The target was the pyruvate synthase subunit PorD of Methanothermobacter thermautotrophicus.

Target sequence: MESLGATVKKPGSTVKNKTGSWRTFKPVLDKDKCIDCDNCILFCPEGCINREHEIDYDYCKGCGICAEKCPVKAIKMEREK

Starting minibinder: SNMMMRAAIYARIREVRRALKSSKLSKARKALYVEGLDYKIVYADKYAKEGDIDMMERLYNNVDLMMEMIQ

All structures and binding outcomes here were computed predictions, not measurements.

## Round 1

The binder changed from E to H at position 35 and K to I at position 40, both in helix 2. E35 had rested against target F43 and formed a salt bridge with target K69, while K40 had hydrogen-bonded to the target backbone at L42 and C44.

Computed binding fell sharply, and the starting design remained the incumbent. The variant could not be placed reliably. Losing those polar anchors was a plausible cause, though neither substitution was tested alone.

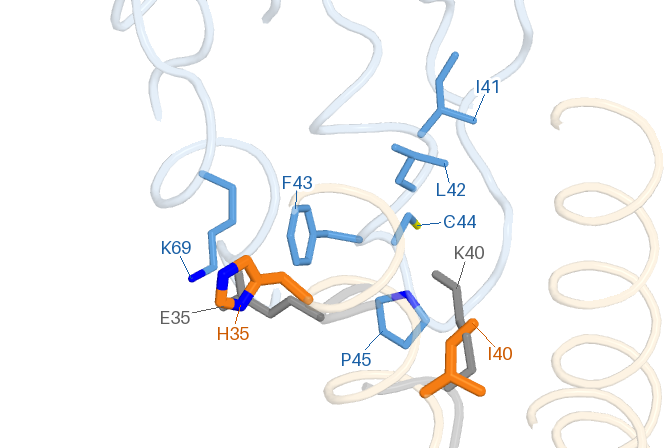
Binder E35 to H and K40 to I (old side chains gray, new orange), with target L42, F43, C44 and K69 in blue. Each close-up shows one of several predicted models, with close polar atoms joined by dashes; only those that persist from model to model count as bonds in the text.

## Round 2

Helix 2 received Y to W at position 33 and G to A at position 36. Y33 had leaned on target L42, and G36 had only grazed target L42 and F43.

The pair was slightly superior by the score and became the incumbent. W33 kept the contact with target L42, and A36 nestled against target L42 and F43. Its methyl group may have filled a small hydrophobic gap, although some contacts elsewhere were lost.

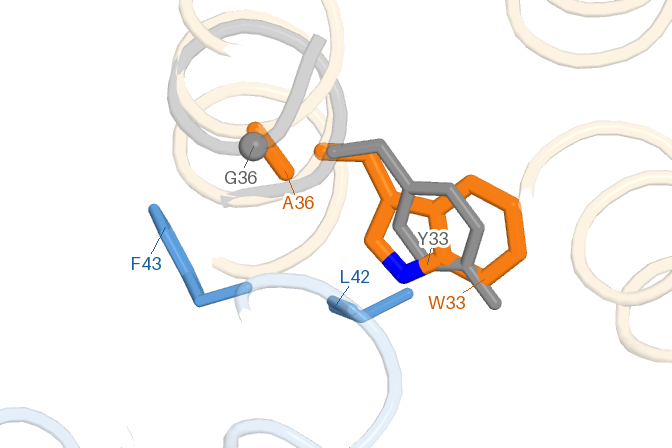
Binder Y33 to W and G36 to A, with target L42 and F43.

## Round 3

The substitutions were K to D at position 49, which had no lasting target contact, and M to R at position 55, where helix 3 had touched target E46 and Y59.

They were predicted to be neutral and were dropped. R55 formed a salt bridge with target E46 and touched target N17, but lay near target K61, so repulsion may have offset attraction.

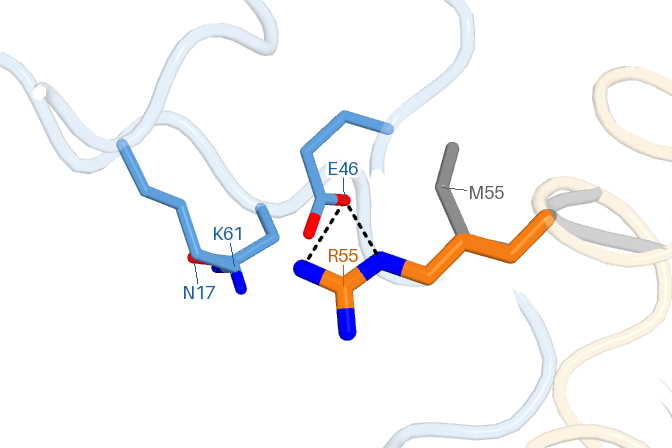
Binder M55 to R, with the old binder overlaid on the new pose, beside target N17, E46 and K61.

## Round 4

This round combined L to H at position 32, W to D at position 33 and M to L at position 55. On the target, these residues had touched F43, L42, and E46 with Y59, respectively.

By the model, the variant was less likely to bind, and the incumbent stayed. No dependable arrangement emerged. Polar side chains probably suited the hydrophobic patch poorly, but their effect could not be separated from that of binder L55.

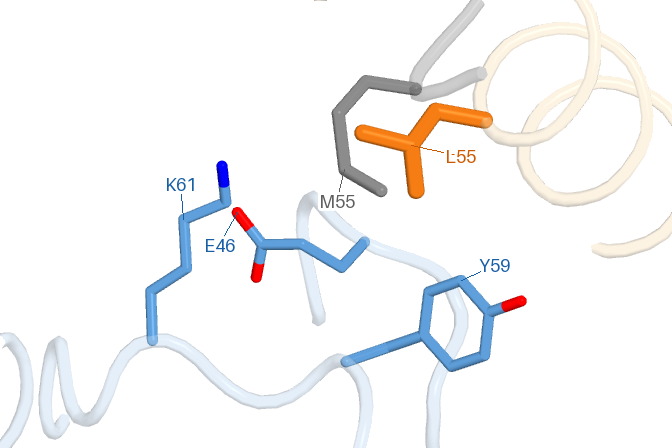
Binder M55 to L, with target E46, Y59 and K61.

## Round 5

Next came Y to M at position 43 and D to W at position 52. Y43 had lain against target P45, while D52, in a loop, had brushed target K61.

Computed binding held about level, and neither was kept. M43 still met target P45, and W52 reached target W22. Binder R29 and Y39 each traded contacts, so gains and losses may have balanced.

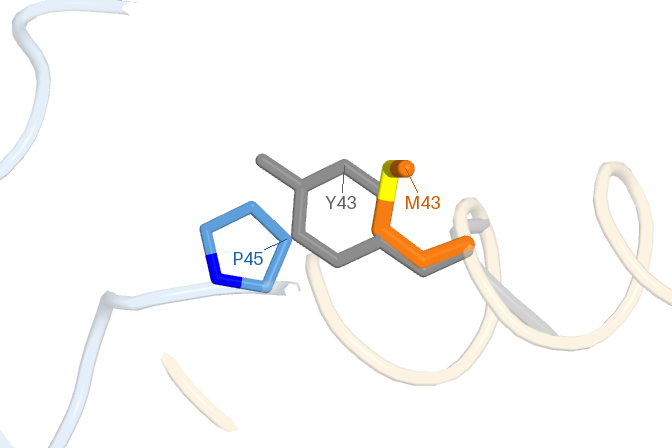
Binder Y43 to M, with the old binder overlaid on the new pose, beside target P45.

## Round 6

Y to M at position 43 returned, with N to V at position 62 and L to Y at position 65. Y43 had touched target P45. In helix 3, N62 had hydrogen-bonded to the backbone of target I41 and touched target G47, and L65 had met target R51.

The set was predicted to be deleterious and was discarded. M43 kept its contact and Y65 lay against target I41 and R51, but V62 hardly reached the target. Valine's side chain cannot hydrogen-bond, making the lost backbone bond a likely cause.

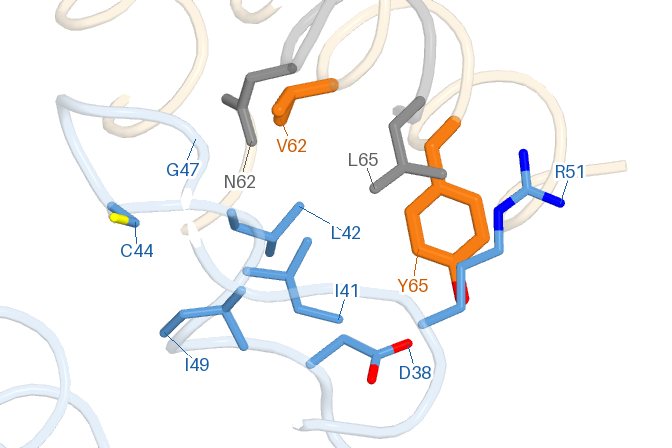
Binder N62 to V and L65 to Y, with target I41, G47 and R51.

## Round 7

The binder took S to T at position 22, V to G at position 42 and M to R at position 55. Only M55 had made steady contact, with target E46 and Y59.

Computed binding went up, giving a new incumbent. Binder R55 and R58 both formed salt bridges with target E46, and binder Y43 hydrogen-bonded to the backbone of target F43. Unlike in round 3, R55 did not crowd target K61. Better charge pairing was a plausible reason, though binder T22 and G42 could have contributed indirectly.

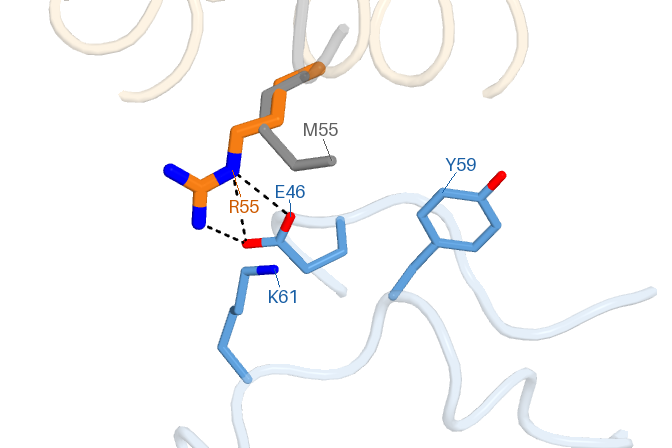
Binder M55 to R, with target E46, Y59 and K61.

## Round 8

Y to K at position 10, in helix 1, accompanied E to Q at position 50, in helix 2. Neither old residue had consistently touched the target.

The score was essentially unchanged, so the incumbent stood. The new residues also stayed off the interface, and contact shifts elsewhere apparently had little net effect.

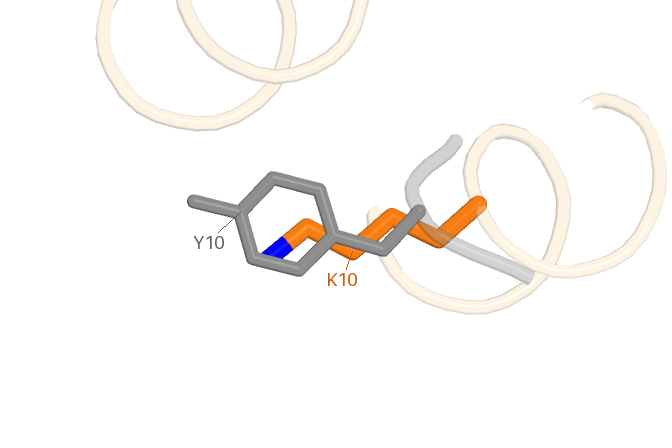
Binder Y10 to K, with no target residue near enough to draw.

## Round 9

Y to I at position 43 was paired with N to V at position 62. Y43 had bonded to the backbone of target F43 and touched target P45; N62 had bonded to the backbone of target I41 and touched target G47.

The variant was inferior by the score and was set aside. I43 still touched target P45, and V62 target G47, but both hydrogen bonds were gone. As in round 6, nonpolar contact seemed a poor replacement for bonding to the target backbone.

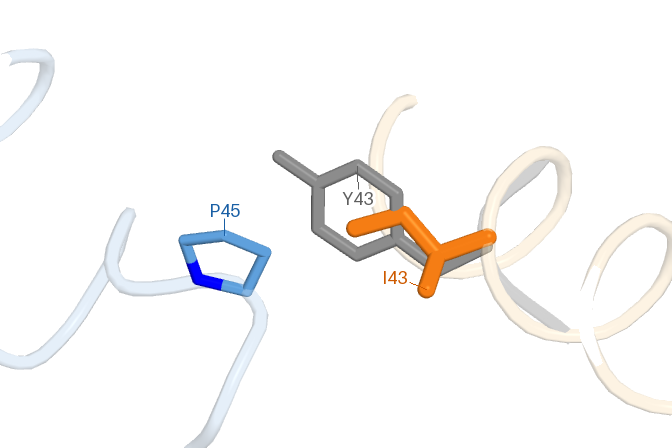
Binder Y43 to I, with the old binder overlaid on the new pose, beside target P45.

## Round 10

The substitutions were K to M at position 46, which had lacked a steady partner, and R to E at position 55, which had paired with target E46.

They were predicted to destabilize the complex and were rejected. E55 formed a salt bridge with target K61 but sat near the acidic target E46. That repulsion, replacing an attraction, probably outweighed the gain. Binder M46 made no lasting contact.

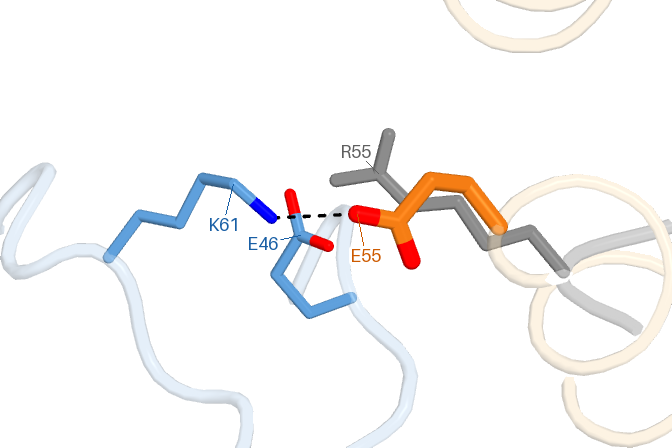
Binder R55 to E, with target E46 and K61.

## Round 11

K to M at position 46 recurred, now with I to A at position 70. Neither old residue had held a target contact.

The predicted effect was neutral, and the incumbent remained. M46 now touched target K10, while A70 stayed clear. This suggested that the charge reversal had driven the decline in round 10.

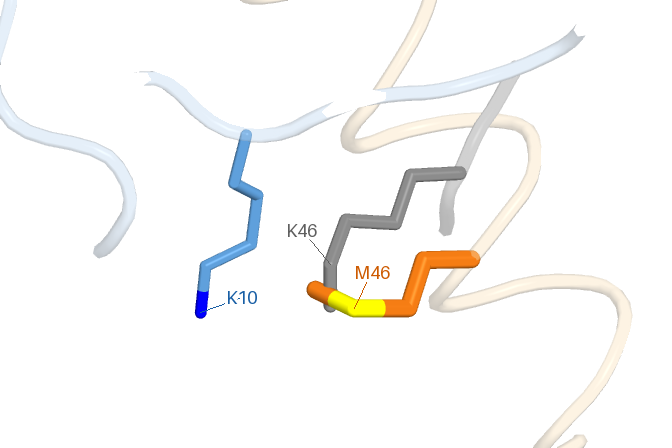
Binder K46 to M, with target K10.

## Round 12

This round made R to K at position 29, A to I at position 36 and R to K at position 55. R29 had hydrogen-bonded to target N39 and the backbone of target C37. A36 had touched target L42 and F43, and R55 had paired with target E46.

The model rated the variant far less likely to bind, and it was dropped. K29 kept the backbone bond but lost target N39, while I36 and K55 retained their predecessors' partners. The contacts did not fully explain so large a fall; isoleucine may have been too bulky for its site.

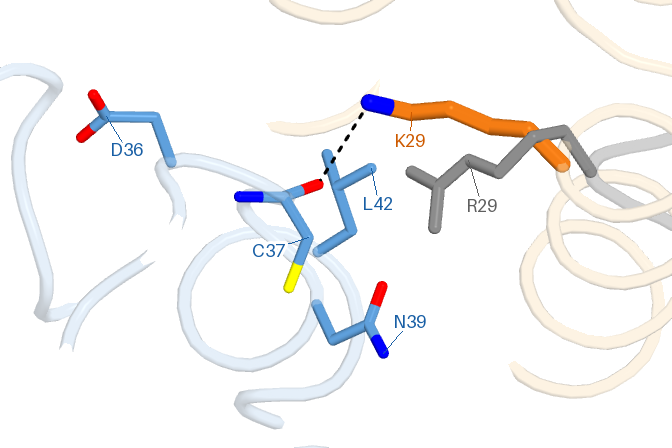
Binder R29 to K, with target C37 and N39.

## Round 13

W to Y at position 33 and R to M at position 55 restored the starting residues. W33 had touched target L42, and R55 had paired with target E46.

Computed binding went down, leaving the incumbent in place. Y33 still met target L42, and M55 touched target E46 and Y59, but the salt bridges from binder positions 55 and 58 to E46 vanished. Their loss probably mattered, though the ring change could have contributed.

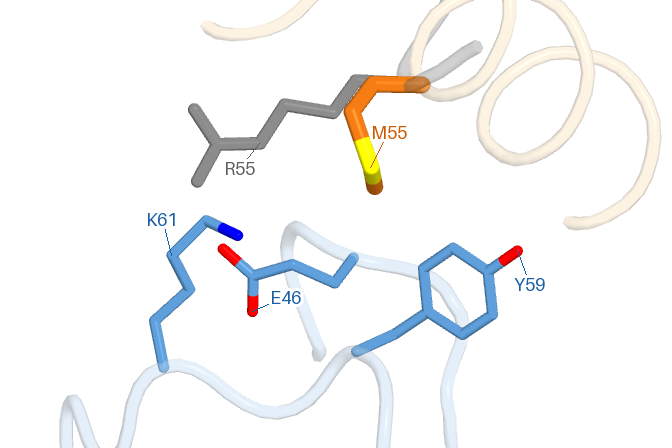
Binder R55 to M, with target E46, Y59 and K61.

## Round 14

Helix 2 received L to V at position 32 and W to F at position 33. L32 had rested on target F43, and W33 on target L42.

The pair was predicted to be beneficial and became the incumbent. V32 and F33 kept those partners, and binder M69 gained contact with target I41 and L42. Smaller hydrophobic side chains may have let helix 3 settle closer, but neither substitution was tested alone.

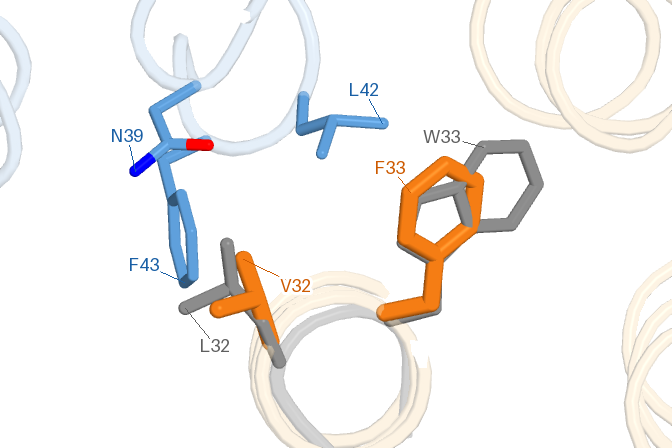
Binder L32 to V and W33 to F, with target N39, L42 and F43.

## What the predictions favored

The best design came from round 14 and was far superior to the start by the score, with a moderately confident predicted interface. It carried A36 from round 2, T22, G42 and R55 from round 7, and the new V32 and F33.

Final minibinder: SNMMMRAAIYARIREVRRALKTSKLSKARKAVFVEALDYKIGYADKYAKEGDIDRMERLYNNVDLMMEMIQ

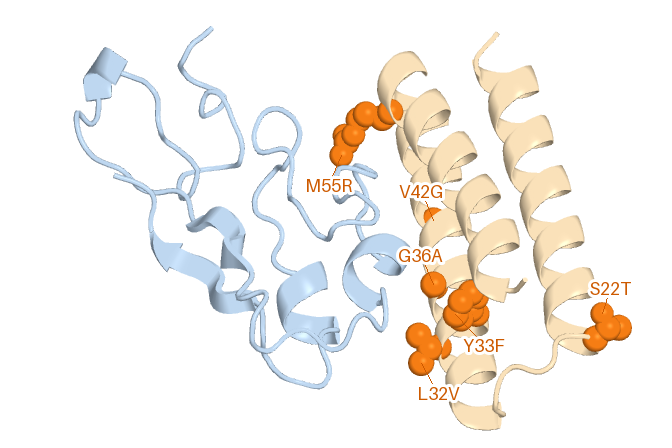
The final complex, with the target pale blue, the binder pale orange and side chains changed from the start as orange spheres.

The predictions favored hydrophobic cover over target I41, L42 and F43, supplied by binder V32, F33, a small A36, Y39, M66 and M69. Around it they favored side chains able to hydrogen-bond to the target backbone, namely binder R29, K40, Y43 and N62. They also favored complementary charges, with arginines at binder positions 55 and 58 facing target E46, and binder E35 facing target K69.

Because substitutions came in groups, the warnings remained inferences. The predictions argued against polar residues at binder positions 32 and 33, bulk at 36, an acid at 55, and giving up the polar contacts at 29, 35, 40 and 62.